Nanobody substitutions at the interface with a DUF3145 protein

The target was a DUF3145 domain-containing protein from Actinomycetota, possibly a single domain of it. Its binding site combined a helical stretch rich in acidic side chains with a neighbouring surface of strands and loops.

The target sequence was: MPTRGVVYVHSSPPAVCPHVEWAIARVLGTPVRLEWTQQPADPTTVRAECSWSGRAGTGSELAAALRQWAMLRFEVTEEPSPGVDGERIMYAPGRGIFRASVSANGDIVVPEDRLRSLLATAAGPEALAHGLERLLGASWDTELEPYRHAGDGAPVTWLTQVG

The starting binder was this nanobody: EVQLLESGGGEVQPGGSLRLSCAASGFKDNNARSSWYRQAPGKQREWVSTILNLVKTSYAESVKGRFTISRDNAKNTLYLQMSSLRAEDTAVYYCAKRRPSKNIREAFGNRPSYWGQGTLVTVKP

Computed backbone of the complex, before any changes:
Amino acid sequence: MPTRGVVYVHSSPPAVCPHVEWAIARVLGTPVRLEWTQQPADPTTVRAECSWSGRAGTGSELAAALRQWAMLRFEVTEEPSPGVDGERIMYAPGRGIFRASVSANGDIVVPEDRLRSLLATAAGPEALAHGLERLLGASWDTELEPYRHAGDGAPVTWLTQVG
Amino acid sequence: EVQLLESGGGEVQPGGSLRLSCAASGFKDNNARSSWYRQAPGKQREWVSTILNLVKTSYAESVKGRFTISRDNAKNTLYLQMSSLRAEDTAVYYCAKRRPSKNIREAFGNRPSYWGQGTLVTVKP
Repeated sequence: MPTRGVVYVHSSPPAVCPHVEWAIARVLGTPVRLEWTQQPADPTTVRAECSWSGRAGTGSELAAALRQWAMLRFEVTEEPSPGVDGERIMYAPGRGIFRASVSANGDIVVPEDRLRSLLATAAGPEALAHGLERLLGASWDTELEPYRHAGDGAPVTWLTQVG
Repeated sequence: EVQLLESGGGEVQPGGSLRLSCAASGFKDNNARSSWYRQAPGKQREWVSTILNLVKTSYAESVKGRFTISRDNAKNTLYLQMSSLRAEDTAVYYCAKRRPSKNIREAFGNRPSYWGQGTLVTVKP
């Protein structure tokens, strides 16, 4: 089923940029060249953004390909499609991957079973608050927010998966 | 129609405090990510602070510890409490919000969809 999403590379060393493009190209089956601009939140790095369209599950494949580069900060989104929830995937160095289902407005959606499990296992209000923050990806959001909003952003490259 | 109106700016002495307000109308998502930006004369607009979902907040390093972002969902109003003001805080301050959208692409956008007209804060030398 076709779907679409966005890749945000919030920070990459310039030397890694060709590898990022190759990784995205392998997943999408088409040549990729992104427009890299300086990241004001970390001026030694650059950033890029692309909108993609392709089959359901491509968002996870893109994130898996990009996580090979431990120093990147990136996000990948996938819109919901029939039978498949939308997804937000965030990566930051030293933290790894956060992934969750998302609403049509991009809000993190927490499955009922995860909430019930937290309620059953949390020892007191502080443990409950920390568990909720983990489920919502609070540490990833806090770290990435300056990168999301720095400067004028990156130009969007539009990509369609071949196949 | 979405409208954002900032208020609370003015002149202040170094070390002083101000509270900025941003009243929103036509915006139906009380939990939408909301931000403050500022622009000093001759400089690019810079991000100051964001209030994320619930009460989670993030701040630019230059204002951390001095500024506090908050909101009152019942009044649909965003606030920025500024303290220990310095000359370099002089700028026009803008509140900004993302467009309500059914498109995940817009939900992670690097730029807000709606901007206020701004309120001037002047910290006297």

Every structure and change in binding described here was computed, and none was measured.

In the starting model, the binder's CDR2 loop lay along the helical stretch, with its Thr50 and Ser58 against target Glu145 and its Leu52 against target Asp141. Binder framework residues Tyr37 and Trp47 met target His149, and binder Arg33, in CDR1, paired with target Asp141. CDR3 reached the strands, where binder Phe108 rested on target Tyr8, Glu75, Thr77 and Arg88. Each candidate was made from the best design so far and compared with it.

1. The first candidate combined Asn103Leu and Arg111Gly in CDR3 and was predicted to weaken binding. Asn103 had only grazed target Glu79 and Ala104, and Arg111 had just reached target Asp152 and Gly153. The variant could not be placed reliably, and such faint contacts did not explain the loss. The starting design stayed.

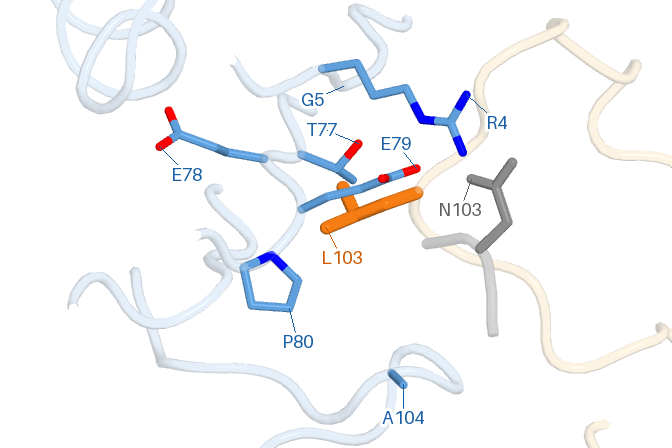
Asn103Leu is shown on the earlier design's pose near target Glu79 and Ala104, with the old side chain gray, the new one orange and target residues blue. Only one of the repeated predictions is pictured each time, with dashes for its possible hydrogen bonds; the description keeps to bonds found in a majority of the models.

2. Ser35Gly in CDR1, together with Asn110Phe in CDR3, was expected to enhance affinity. Position 35 had no lasting target contact in either form. Asn110 had hydrogen-bonded to target Glu49, whereas the phenylalanine lay against target Tyr8, His10 and Arg148. An aromatic ring suits such flat side chains and may have outweighed the loss of that bond and of a backbone hydrogen bond between binder Arg105 and target Tyr8. The substitutions were not tested separately, and both were carried forward.

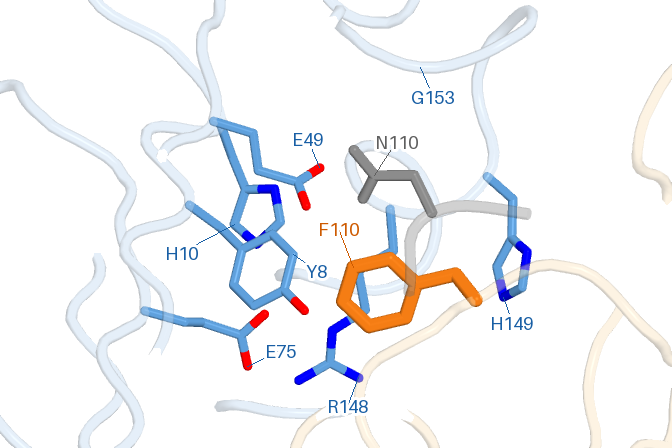
Asn110Phe is shown with target Tyr8, His10, Glu49 and Arg148.

3. For Thr50Arg in CDR2 with Phe110Gln in CDR3, the predicted effect was strongly negative. Thr50 had been hydrogen-bonded to target Glu145, and Phe110 had sat against target Tyr8, His10 and Arg148, so both parts of the site were affected at once. No dependable pose emerged, and this pair alone could not show which substitution mattered more. Neither was kept.

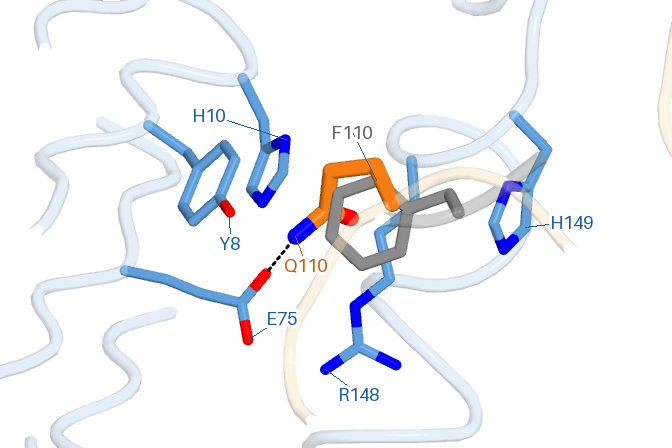
Phe110Gln appears among target Tyr8, His10, Glu75 and Arg148.

4. Val55Gly, in CDR2, was predicted to strengthen binding. The valine had only brushed target Glu133, the glycine made no regular contact, and binder Lys56 stopped leaning on target Ala138. The contacts therefore did not explain the gain, though glycine allows backbone shapes that valine resists and may have eased the loop. This became the best design so far.

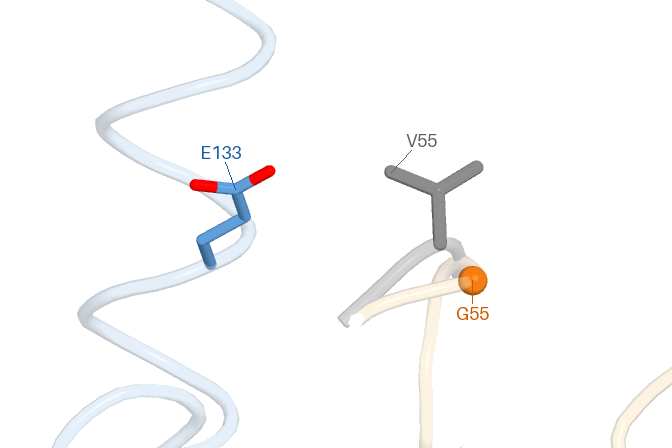
Val55Gly is shown beside target Glu133.

5. Ala107Ser and Phe110Gly, both in CDR3, were expected to reduce affinity and were dropped. Position 107 touched target Gly106 only lightly, before and after. Phe110, by now modelled against target Glu75 as well as Tyr8, His10 and Arg148, gave way to a glycine that merely skimmed target Tyr8 and His149. Losing the ring seemed the likelier cause, and new contacts from binder Arg98 to target Glu145 and binder Arg105 to target Val6 apparently did not compensate.

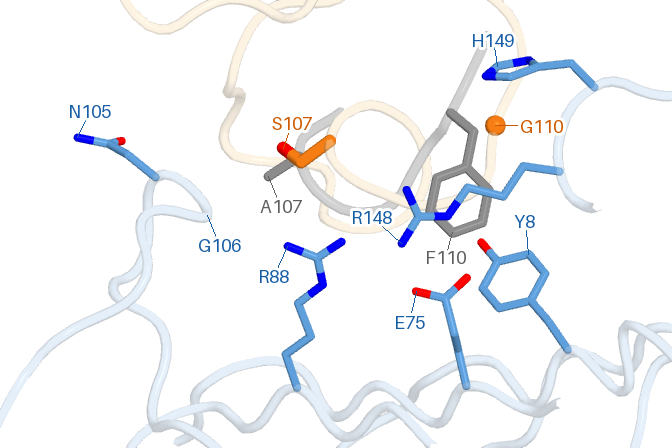
Phe110Gly and Ala107Ser are shown with target Tyr8, Asn105, Gly106 and Arg148.

6. Leu52Ser, in CDR2, was predicted to weaken binding greatly. The leucine had lain across target Asp141, Thr142 and Glu145, and with serine the binder's position became uncertain. Even acidic side chains have carbon stems that a nonpolar group can cover, and serine was probably too short and polar for that job. Leucine stayed.

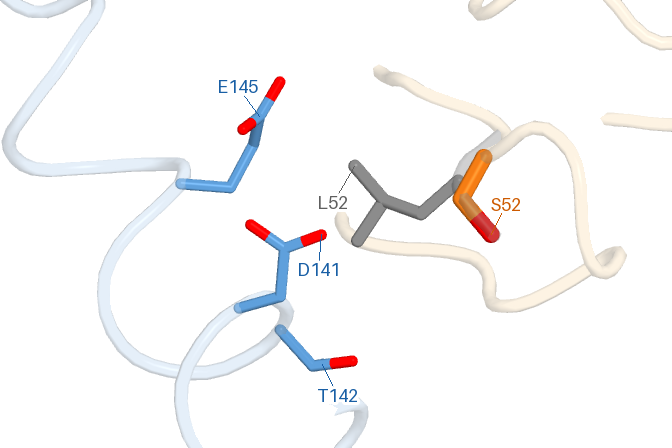
Leu52Ser is laid onto the earlier design's pose beside target Asp141, Thr142 and Glu145.

7. Tyr59Lys in CDR2 and Ile104Leu in CDR3 together left predicted binding about the same. Tyr59 had made a glancing contact with target Pro146, which the lysine lacked. Ile104 had rested on target Glu79, and leucine extended this to target Pro80 and Ala104. The wider contact brought no net benefit in this pair, which was set aside.

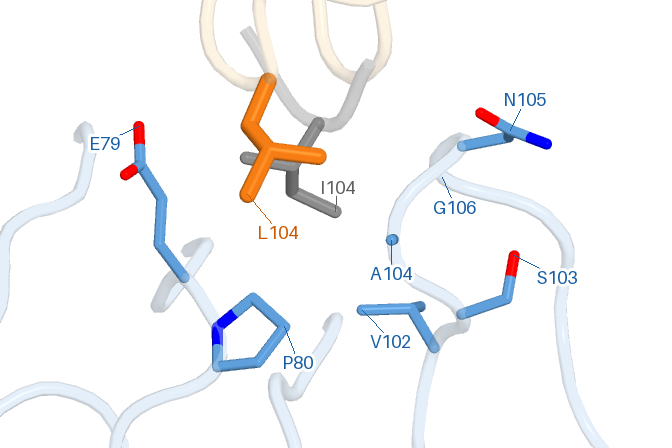
Ile104Leu appears with target Glu79, Pro80 and Ala104.

8. With Ile104Val alone, the predicted effect was neutral. The smaller CDR3 side chain still met target Glu79 and also reached target Ala104. This loop surface seemed to accept aliphatic side chains of several shapes, and isoleucine was retained.

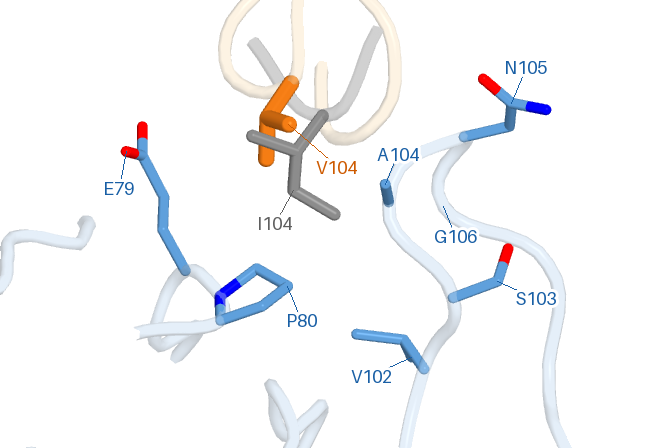
Ile104Val is shown near target Glu79, Pro80 and Ala104.

9. Ser58Asn, in CDR2, was expected to reduce affinity sharply. Both side chains lay against target Glu145, but binder Leu52 lost contact with target Thr142, and binder Leu54 with target Glu133. Binder Arg105 gained a contact with target Val6. The larger amide may have nudged CDR2 away from its fit along the helical stretch, so that the cost fell on its neighbours. Serine was kept.

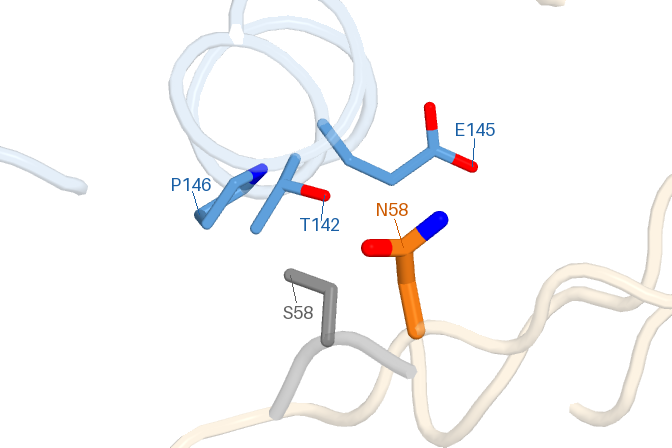
Ser58Asn is shown with target Thr142, Glu145 and Pro146.

10. Ser101Thr, in CDR3, made no appreciable difference to predicted affinity. Either residue only just reached target Asn105, so the added methyl group apparently found little to engage or obstruct. The best design so far was unchanged.

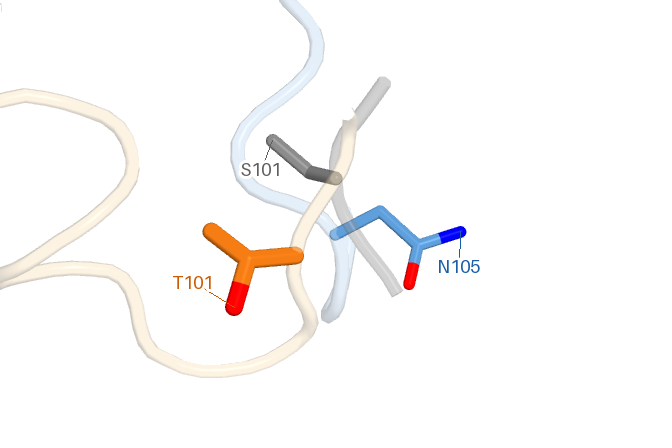
Ser101Thr appears beside target Asn105.

11. The predicted effect of Asn103Gln, in CDR3, was negligible. Neither amide kept up a contact with the target, consistent with a position where a little extra length mattered little. The substitution was not carried forward.

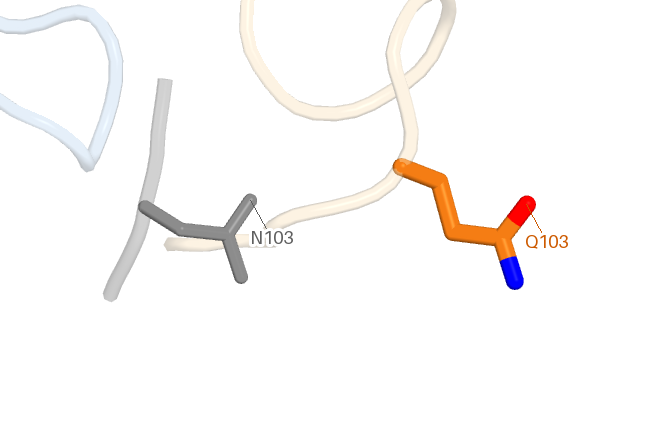
Asn103Gln is shown with the old binder laid onto the new pose and no target residue close enough to draw.

12. Thr50Arg, this time alone, was predicted to weaken binding severely and was rejected. The CDR2 threonine had nestled against target Glu145 and hydrogen-bonded to it, while the arginine variant had no trustworthy pose. Arginine might look like a natural partner for glutamate, but there was probably too little room for it. This substitution was thus enough to produce a loss like that of candidate 3.

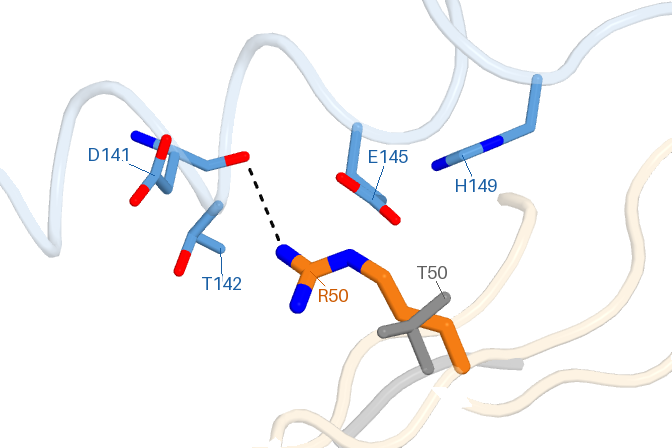
Thr50Arg is shown with target Asp141, Thr142, Glu145 and His149.

13. Phe110Gln on its own was expected to reduce affinity. The CDR3 glutamine kept contact with target Tyr8 and Arg148 and added a backbone hydrogen bond with target His149, but it no longer lay against target His10 and Glu75. A flexible polar chain seemed a poor replacement for the broad face of a ring, and phenylalanine remained.

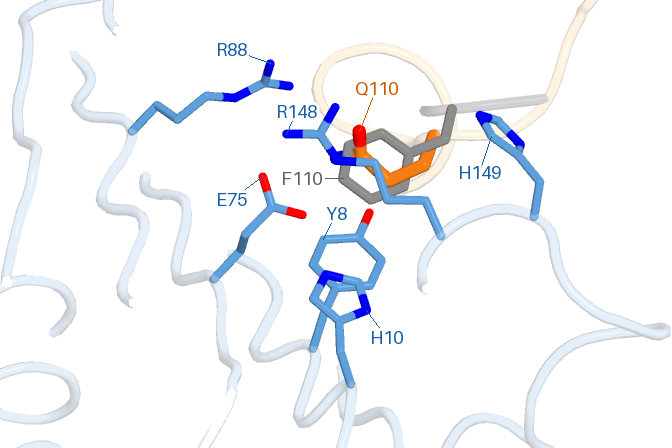
Phe110Gln is shown with target Tyr8, His10, Glu75, Arg148 and His149.

14. Combining Thr50Ser in CDR2 with Arg105Asn in CDR3 left expected affinity essentially unchanged. Serine preserved both the close contact and the hydrogen bond with target Glu145, suggesting that a small hydroxyl side chain was what position 50 needed. Arg105 had pressed against the similarly charged target Arg4, while asparagine only brushed target Arg4 and Glu79. The pair was not adopted.

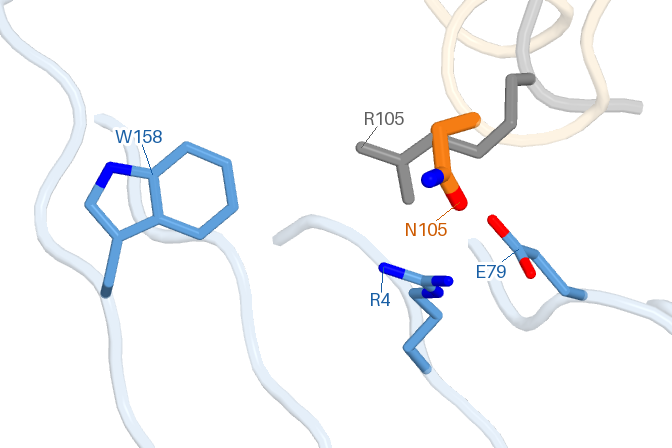
Arg105Asn appears with target Arg4, Glu79 and Trp158.

15. Asn53Arg in CDR2 with Phe110Asn in CDR3 had a strongly negative predicted effect and was discarded. Position 53 had no persistent target contact either way. Asn110 stayed against target Arg148 and formed hydrogen bonds with target Glu75 and His149, but lost the ring's contacts with target Tyr8 and His10. Among other shifts, binder Arg111 gained a salt bridge to target Glu49, and binder Leu52 left target Glu145. New polar bonds apparently could not replace the lost packing, though Arg53 may have shared the blame.

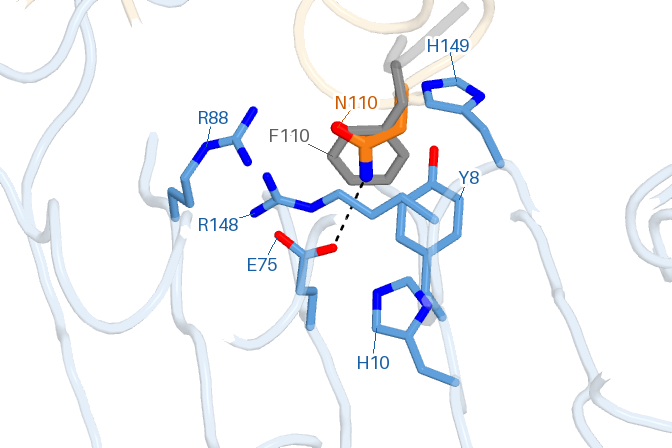
Phe110Asn is shown among target Tyr8, His10, Glu75, Arg148 and His149.

16. Asn53Gly in CDR2 and Phe110Met in CDR3 were together predicted to weaken binding. Position 53 again made no steady contact, and of the ring's partners, methionine retained only target Arg148. Although the substitutions were not separated, this suggested that position 110 needed an aromatic shape as well as a nonpolar surface. Neither was kept.

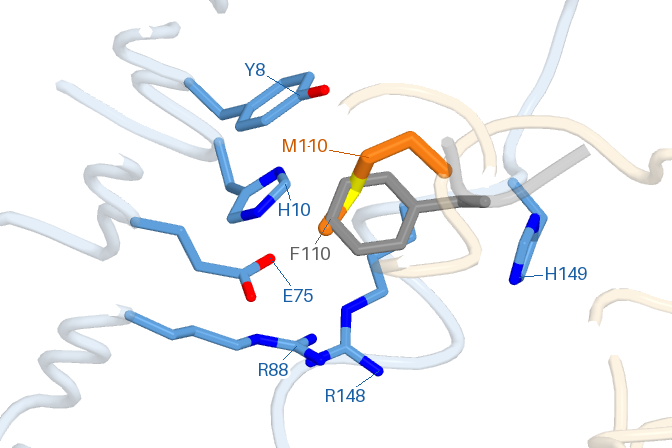
Phe110Met is shown with target Tyr8, His10, Glu75 and Arg148.

17. For Arg105Glu, in CDR3, the predicted effect was positive. The arginine had placed its charge against target Arg4, whereas glutamate made only light contact with target Arg4 and Trp158. Binder Arg33 also no longer sat close to target Arg88. Relief of repulsion was plausible, but neutral asparagine had brought no gain as part of candidate 14, so the negative charge itself may have helped, even without a salt bridge. This became the best design so far.

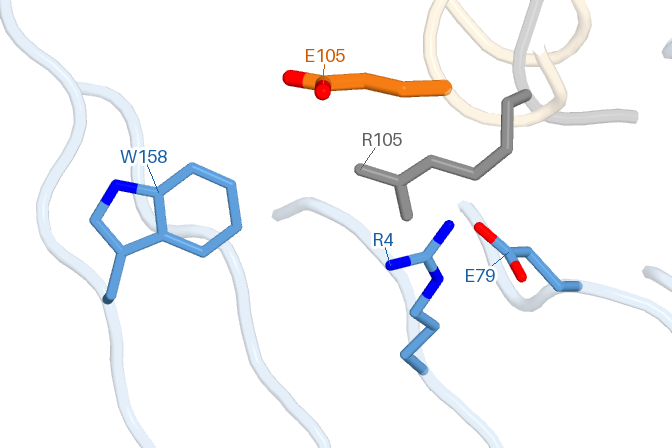
Arg105Glu appears with target Arg4, Glu79 and Trp158.

18. Arg33Gly, in CDR1, was expected to enhance affinity and was kept. Arg33 had formed salt bridges with target Asp141 and Glu145 while lying near the positive target Arg148, and glycine held none of these contacts. Binder Arg98 now bridged to target Glu145, although it too approached target Arg148. Binder Arg99 also came near target Arg88, and binder Phe108 lost target Gly106. Removing a bulky cation may have let CDR3 settle better, but these mixed changes explained the gain only in part.

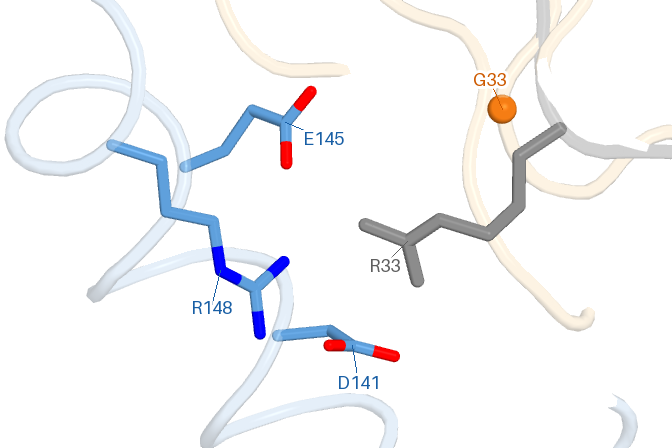
Arg33Gly is shown with target Asp141, Glu145 and Arg148.

Candidate 18 was the best design overall, carrying Arg33Gly, Ser35Gly, Val55Gly, Arg105Glu and Asn110Phe. It was predicted to bind far more strongly than the starting design, and its interface was modelled with confidence.

Its sequence was: EVQLLESGGGEVQPGGSLRLSCAASGFKDNNAGSGWYRQAPGKQREWVSTILNLGKTSYAESVKGRFTISRDNAKNTLYLQMSSLRAEDTAVYYCAKRRPSKNIEEAFGFRPSYWGQGTLVTVKP

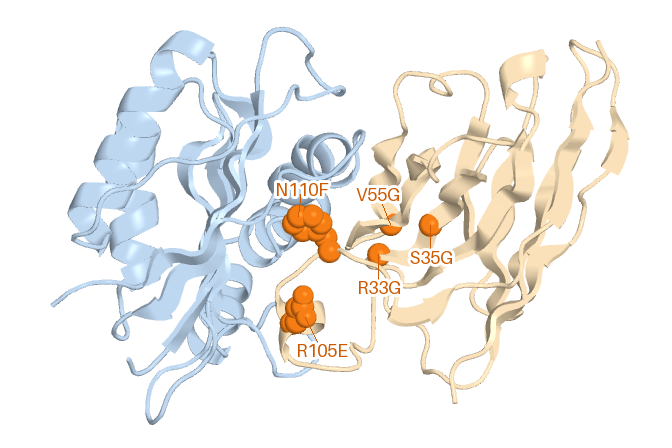
The whole final complex is shown with the target pale blue, the binder pale orange and the side chains that differ from the start as orange spheres.

Along the helical stretch, the predictions favored a close fit around target Glu145. That meant a small hydroxyl side chain at binder position 50, leucine at 52 and serine at 58, with the binder's aromatic Tyr37 and Trp47 covering target His149. On the strand side, they favored phenylalanine at binder position 110, against target Tyr8, His10, Glu75 and Arg148, and every candidate that replaced it fared worse. Binder Phe108 also made broad contact, though it was never varied, while position 104 tolerated several aliphatic side chains.

The predictions also favored glycine at binder positions 33 and 55, and glutamate at 105 near target Arg4. They argued against a long side chain at binder position 50, extra bulk at 58, a small polar residue at 52, and trading the ring at 110 for hydrogen bonds. Positive charge needed careful placement, since target Arg4, Arg88 and Arg148 lay among the site's acidic residues, and a salt bridge alone did not ensure stronger predicted binding.